Our target is a CSD domain-containing protein from Chondromyces, possibly just one domain of it: MATGTVFYFSKDKGMGVIKQDGDDAQVRVLAADIEEPETKHLITGQKVEFEVSAGAEALRALNVRVV

Our starting binder is a nanobody of 126 residues: QVQLQESGGGLVQAGGSLRLSCAASERSSNIEFTGWFRQGPGKEREFAAAINLSEGSTYYADSVKGRFTISRDNDKNTVYLQMNSLKPDDTAVYYCAALYVRRRGRGGRGTLEIYWGQGTQVTVSS

Here is the predicted structure of the unmutated complex.
């Protein structure tokens, strides 16, 4: 489990990027991977917890929830 | 390839003001979002402020609301952070960050990348 801060999220595009704590890694987030069934978007500045998936092209955040 | 250059840091007494600048090396329509993070001694790099360059929306961390104002000058590809009523706790290296959104065909999702500046030191003495 990893933590970070939402840097950007586009509601229209259903995607965003999280700045991971520690080593400044960026992690992609998709609306479908947000654990809030009523809220499929994030807001810049929110603290989040997530699991990191080591994808072939980019790190991806799974099971994202606001903390 | 865009490079970000911060300036405006320095030493200031508590209660004072500074204005930071983040200049992008070239104009780019793919920069949609620019913000500032800061890293105090022994702390994690934390969000301070950001501006959405296409919509004009601004965002602030609770710790800086009412004291910091982010703005932009599109003619100079520069984003500013006006910092008023500075406190010793605002002492940090301030990093500019810009978000690139790269489009992939009609109606498709783009690629998102964060570009960071080198940082500028702000020191607030009591």
């Amino acid at each position: 489990m990893a933590t970070g801060t939402v840097f950007y999220f586009s509601k229209d595009k259903g995607m965003g990027v999280i700045k991971q704590d520690g080593d400044d890694a960026q992690v992609r987030v998709l609306a479908a991977d947000i654990e809030e069934p009523e809220t499929k978007h994030l807001i810049t500045g929110q603290k989040v917890e997530f699991e990191v998936s080591a994808g072939a092209e980019a790190l991806r955040a799974l099971n994202v929830r606001v903390v | 390839q865009v490079q970000l250059q911060e300036s405006g840091g320095g030493l200031v007494q508590a209660g004072g003001s500074l204005r930071l600048s983040c200049a992008a090396s070239e104009r780019s329509s793919n920069i949609e979002f620019t913000g500032w993070f800061r890293q105090g001694p022994g702390k994690e790099r934390e969000f301070a402020a950001a501006i959405n360059l296409s919509e004009g929306s601004t965002y602030y961390a609770d710790s800086v609301k009412g004291r910091f104002t982010i703005s932009r000058d599109n003619d100079k590809n520069t984003v500013y952070l006006q910092m008023n009523s500075l406190k010793p706790d605002d002492t940090a290296v301030y990093y500019c960050a810009a978000l690139y959104v790269r489009r992939r065909g009609r109606g498709g999702r783009g690629t998102l990348e964060i570009y960071w500046g080198q940082g500028t030191q702000v020191t607030v003495s009591s």

We number residues sequentially along each chain, not by an antibody scheme. The site is mostly strand surface, with aromatic Phe7 and Tyr8, greasy Met15 and Val17, and polar Lys19, Asp24, Gln26 and Arg28. Loops supply Lys13, Ile43, Thr44 and Glu57, among others. Nothing here is measured: every structure and every effect on binding is a computational prediction.

## Step 1: A97W and L99V

We begin in the binder's CDR3, where Ala97 rests on the target's Phe7, and Leu99 on Phe7 and Tyr8. The variant scores far below the start. It has no reliable pose, so we cannot read new contacts, but tryptophan may simply not fit where alanine sat.

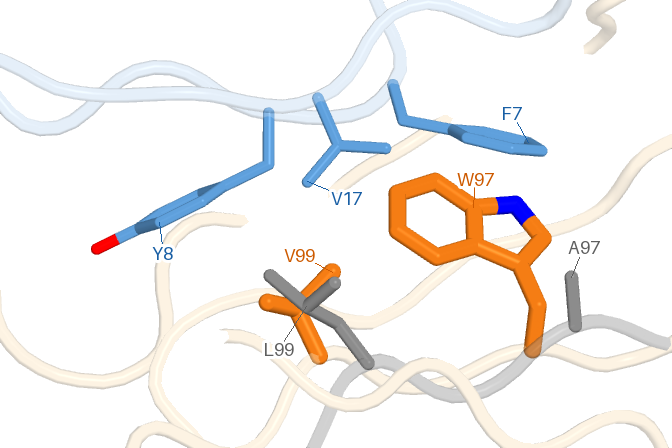
A97W and L99V near the target's Phe7, Tyr8 and Val17, with old side chains gray, new ones orange and target residues blue. Each close-up shows one of several predicted models, with close polar atoms joined by dashes; the text follows the consensus of the predictions, so the two can differ.

## Step 2: N52D and G110E

Asn52, in CDR2, grazes the target's Tyr8, while Gly110, in CDR3, brushes Met15 and Arg28. This pair is expected to enhance affinity, and it becomes the running best.

Asp52 makes no lasting contact, but Glu110 lies against the target's Lys13 and forms a salt bridge with it. That pairing plausibly outweighs the loss of the binder's Glu32 hydrogen bond to Tyr8 and its Arg109 contact with Met15, though neither mutation is tested alone.

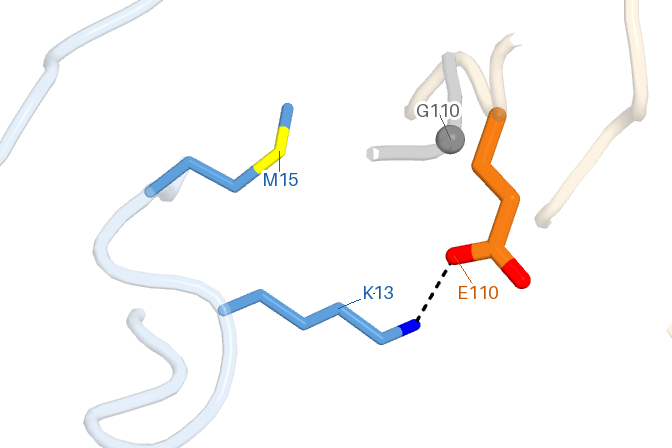
G110E beside the target's Lys13 and Met15.

## Step 3: Y59E and L99P

Tyr59, in CDR2, covers the target's Ile43 and Thr44, and Leu99 sits on Phe7 and Tyr8. The modelled interaction gets much weaker.

Glu59 reaches only Ile43. Pro99 keeps both aromatic neighbours, but the binder's Leu112 loses its backbone hydrogen bond to Gln26, and its Phe37 leaves Lys19. Proline may distort CDR3, and glutamate is probably a poor substitute for a broad ring.

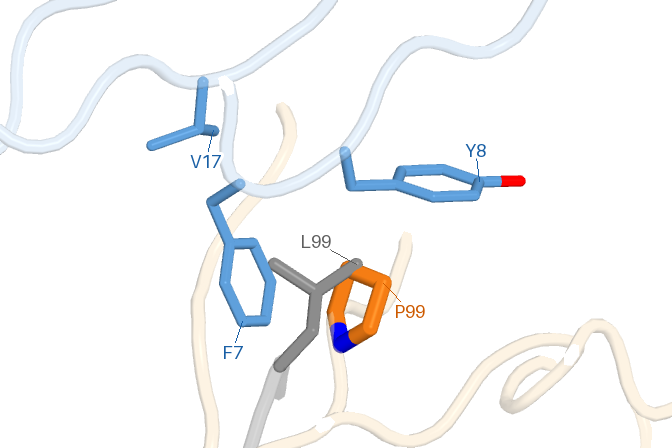
L99P with the target's Phe7, Tyr8 and Val17.

## Step 4: L99A and R109E

Here we shorten Leu99, on Phe7 and Tyr8, and reverse the charge of Arg109, which lies near the target's positive Arg28. The score is essentially unchanged, so the running best stays.

Ala99 still meets both rings, and Glu109 finds no stable partner. The binder's Val101 gains contact with Lys13, while the Leu112 hydrogen bond to Gln26 goes. Alanine seems tolerable here, although a small cost could be offset by relief of repulsion.

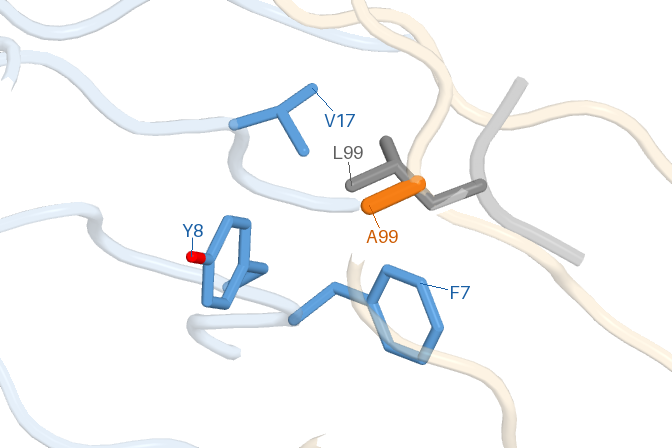
L99A against the target's Phe7, Tyr8 and Val17.

## Step 5: R104F and E113T

In CDR3, Arg104 has no persistent target contact, and Glu113 just reaches Gln26. We get a design that is inferior by the score.

The replacements touch no more than the originals, yet the pose shifts and the binder's Leu112 comes off Tyr8. Peripheral residues may help position the loop.

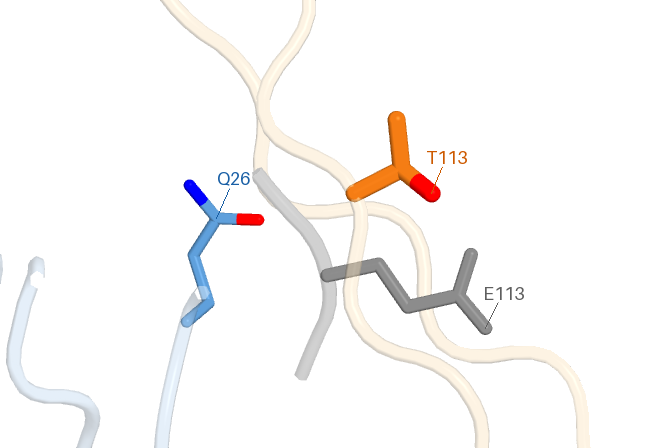
E113T next to the target's Gln26.

## Step 6: T34M and T111S

Thr34, in CDR1, makes no regular contact with the target, and Thr111, in CDR3, only skims Arg28. The result scores above the running best, and we carry both mutations forward.

Neither Met34 nor Ser111 holds on to the target, so the contacts do not explain the gain.

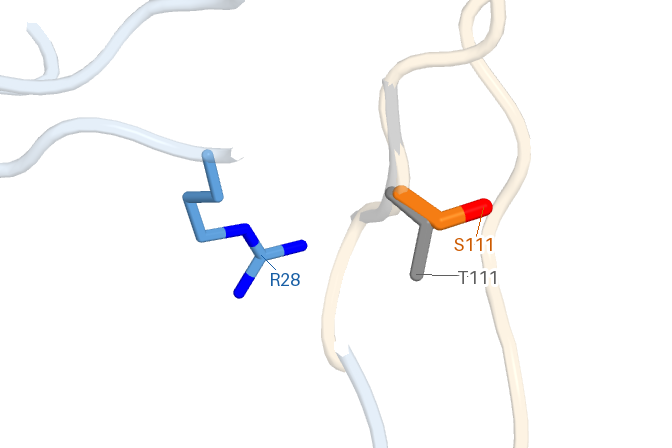
T111S near the target's Arg28.

## Step 7: F33L and Y59N

Now we replace two binder rings: Phe33, in CDR1, on the target's Phe7, Tyr8 and Thr44, and Tyr59, on Ile43 and Thr44. This is expected to be a weaker binder.

Leu33 loses Thr44 and Asn59 loses Ile43, although the binder's Trp116 picks up Asp24. The smaller side chains probably leave that target loop less well covered.

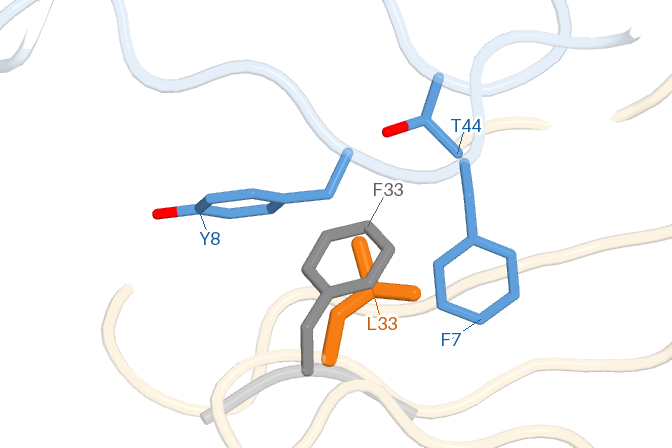
F33L with the target's Phe7, Tyr8 and Thr44.

## Step 8: F33Y and S111G

We add a hydroxyl to Phe33, still on Phe7, Tyr8 and Thr44, and remove the side chain of Ser111, which has no firm contact. The pair is expected to reduce affinity.

Tyr33 keeps its neighbours and even hydrogen-bonds to Thr44. Gly111 grazes Arg28, and the binder's Arg45 slips off Lys19. Burying a hydroxyl may cost more than the bond returns, or glycine may loosen the loop.

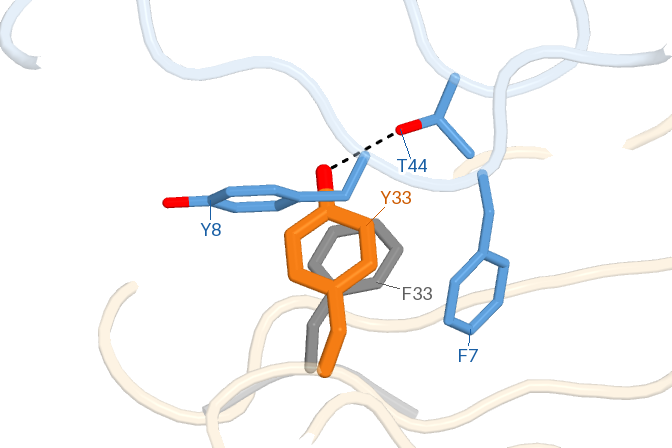
F33Y among the target's Phe7, Tyr8 and Thr44.

## Step 9: R104H and R109N

The binder's Arg104 now brushes the target's Glu57, while Arg109 has no consistent partner. Replacing both leaves the score about level, and we keep the running best.

Neither His104 nor Asn109 engages the target, which suggests that these arginines contribute little directly.

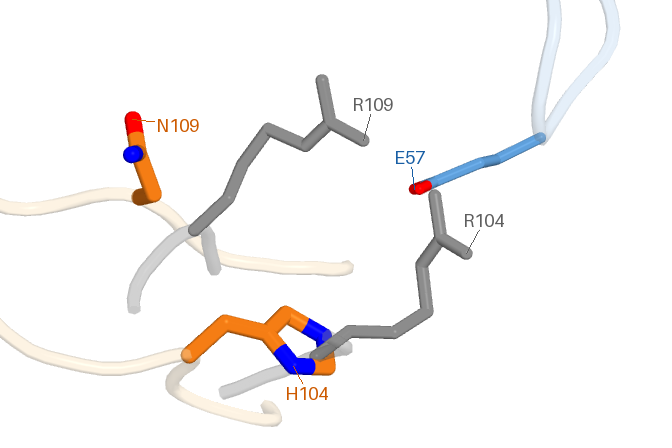
R104H and R109N with the target's Glu57.

## Step 10: F33E and S111T

This puts a charge in place of Phe33, on Phe7, Tyr8 and Thr44, and restores threonine at Ser111, which stands clear of the target. By the score, the variant is greatly inferior.

Glu33 keeps only Tyr8, Thr111 makes no lasting contact, and the pose moves. Salt bridges appear from the binder's Glu32 to Arg28 and Asp52 to Lys13, but its framework loses the Arg45 bridge to Asp24 and the Glu44 hydrogen bond to Gly22. Scattered charge pairs apparently cannot replace aromatic packing.

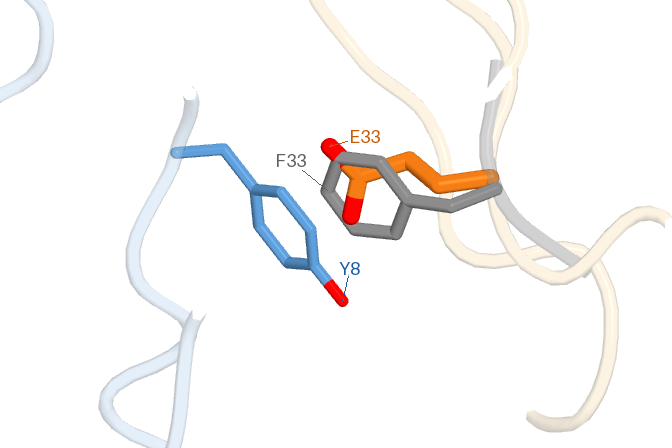
F33E by the target's Tyr8, with the old binder laid onto the new pose.

## Step 11: L99G and I114W

Leu99 lies on Phe7 and Tyr8. Ile114, also in CDR3, nestles against the target's Phe7, Val17 and Gln26, and its backbone hydrogen-bonds to Gln26. With both changed, the design scores far below the running best.

No dependable pose emerges. Glycine may strip away packing, and tryptophan may crowd the space beside Val17.

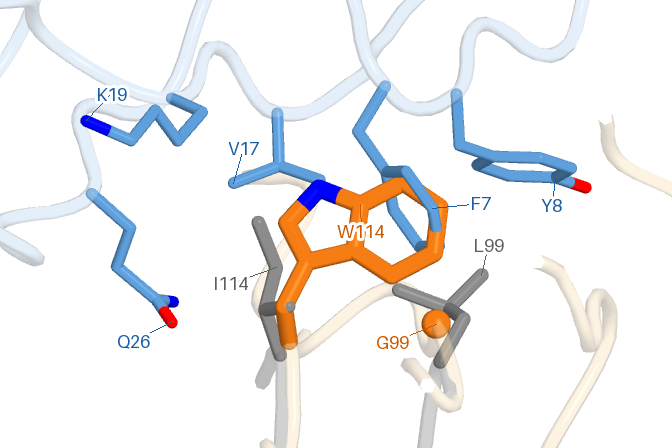
L99G and I114W, laid onto the earlier design's pose, with the target's Phe7, Tyr8, Val17, Lys19 and Gln26.

## Step 12: L99E and I114V

We change the same binder residues, Leu99 on the aromatic pair and Ile114 on Phe7, Val17 and Gln26. A much weaker binder is expected.

Again the model cannot settle on a pose. Valine is a modest trim, so a carboxylate against the rings is the likelier culprit, but we cannot separate the two.

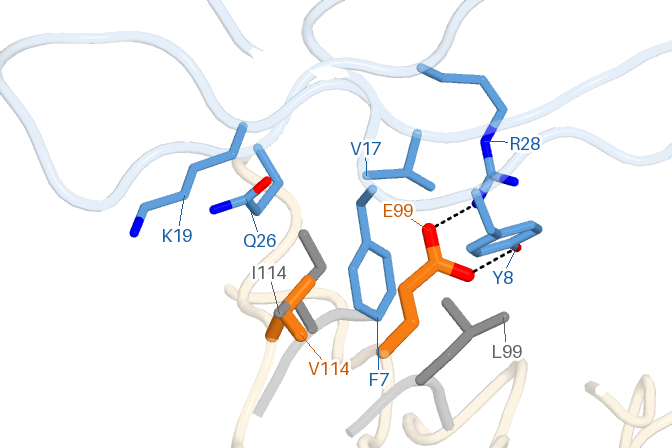
L99E and I114V with the target's Phe7, Tyr8, Val17, Lys19, Gln26 and Arg28.

## Step 13: R109E and L112F

Arg109 has no stable contact. Leu112, in CDR3, lies across the target's Tyr8, Met15 and Gly16, with a backbone hydrogen bond to Gln26. The modelled interaction gets stronger, giving us a new running best.

Phe112 keeps all of that and also reaches Val17, while the binder's Arg45 shifts its packing from Lys19 to Asp24. Glu109 ends up near the like-charged Glu57, hardly an obvious benefit. The ring probably fills this hydrophobic patch better, though it is not tested alone.

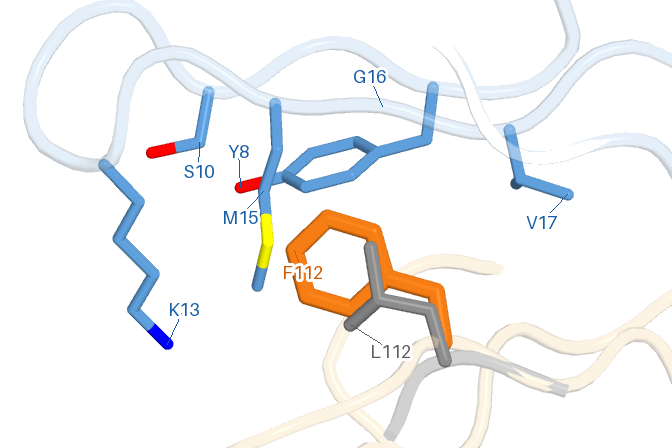
L112F with the target's Tyr8, Ser10, Lys13, Met15, Gly16 and Val17.

## Step 14: L99A and R104D

We again shorten Leu99, on Phe7 and Tyr8, this time while making Arg104, which skims Glu57, acidic. The combination is expected to reduce affinity.

Ala99 retains both rings, but Asp104 brings negative charge close to Glu57. The binder's Glu110 no longer lies against Lys13, although its Glu32 gains bonds to Tyr8 and Lys13, and Ser111 to Arg28. Since alanine was tolerated in step 4, repulsion is a reasonable suspect.

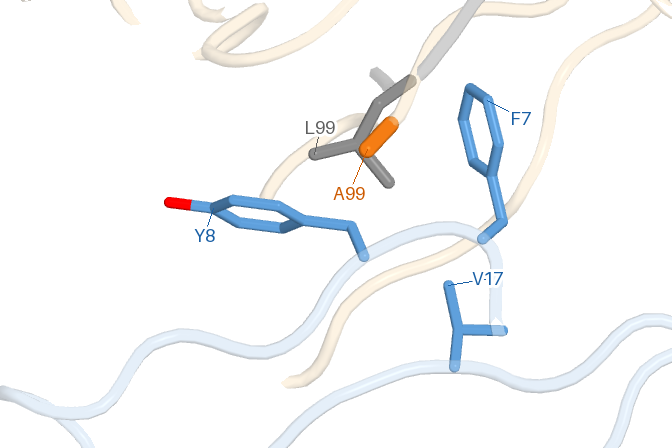
L99A beside the target's Phe7, Tyr8 and Val17.

## Step 15: N30S and E32K

Neither Asn30 nor Glu32, both in CDR1, has a lasting target contact in the running best. The mutated design scores below it.

Ser30 and Lys32 also stay clear, and the binder's Arg45 regains Lys19, so the contacts offer no clear explanation.

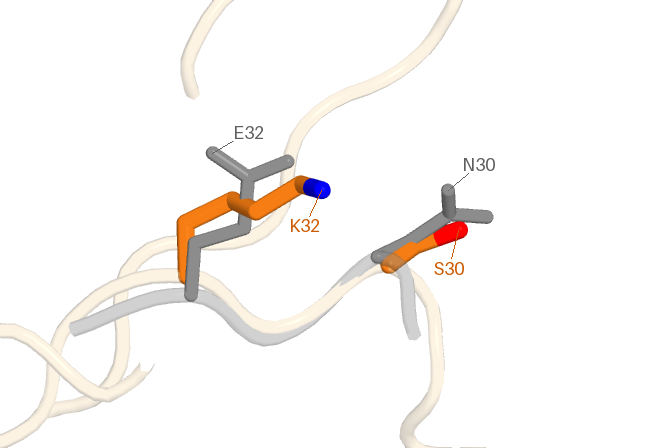
N30S and E32K, with no target residue close enough to draw.

## Step 16: F112W and I114L

Phe112 covers the target's Tyr8, Met15, Gly16 and Val17, and Ile114 meets Phe7, Val17 and Gln26. With these two replaced, the modelled interaction gets weaker.

Both backbone hydrogen bonds to Gln26 survive, and Trp112 extends to Lys13, but Leu114 loses Val17. Isoleucine's shape may matter, or tryptophan may be slightly too large.

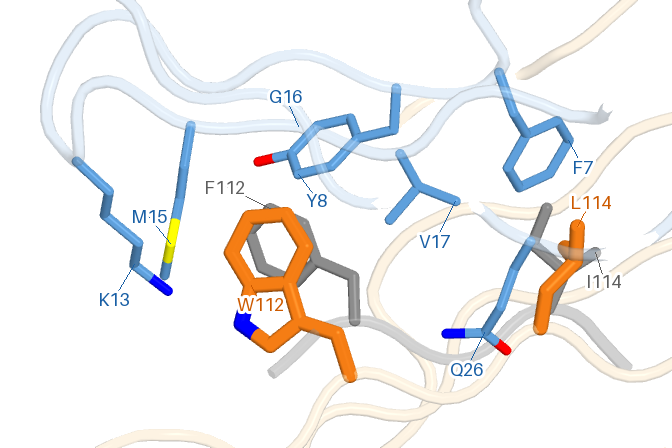
F112W and I114L with the target's Phe7, Tyr8, Lys13, Met15, Gly16, Val17 and Gln26.

## What this target wants

The overall best comes from step 13 and carries T34M, N52D, R109E, G110E, T111S and L112F. It scores far above the start, with a confidently predicted interface: QVQLQESGGGLVQAGGSLRLSCAASERSSNIEFMGWFRQGPGKEREFAAAIDLSEGSTYYADSVKGRFTISRDNDKNTVYLQMNSLKPDDTAVYYCAALYVRRRGRGGEESFEIYWGQGTQVTVSS

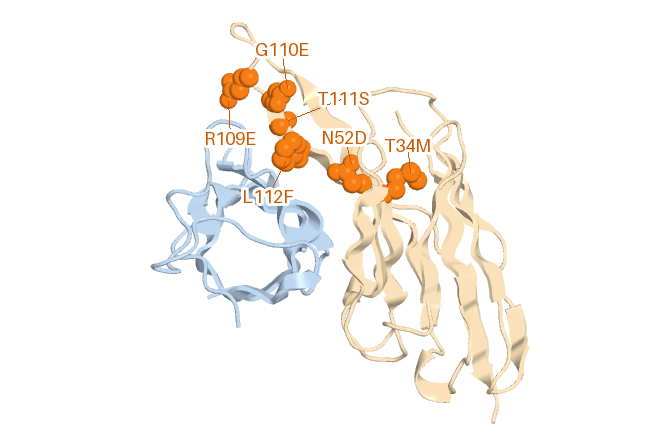
The final complex, with the target pale blue, the binder pale orange and side chains that differ from the start as orange spheres.

The predictions favor hydrophobic cover for the target's Phe7, Tyr8, Met15 and Val17. On the binder, that means phenylalanine at 33 and 112, a small alanine at 97, leucine at 99 (alanine can pass) and isoleucine at 114. The backbone at 112 and 114 hydrogen-bonds to Gln26, and Tyr59 covers Ile43 and Thr44. Framework residues Phe37, Phe47 and Trp116 extend the packing.

Around this core, the favored design pairs the binder's Glu110 with Lys13 and its Arg45 with Asp24, while position 109 accepts varied polar side chains.

Because mutations come in pairs, the warnings are inferences. The predictions argue against charge at 33 or 99, proline or glycine at 99, tryptophan at 97 or 114, smaller polar residues at 59, and an acid at 104 beside Glu57. They favor a snug fit over simply adding bulk or bonds.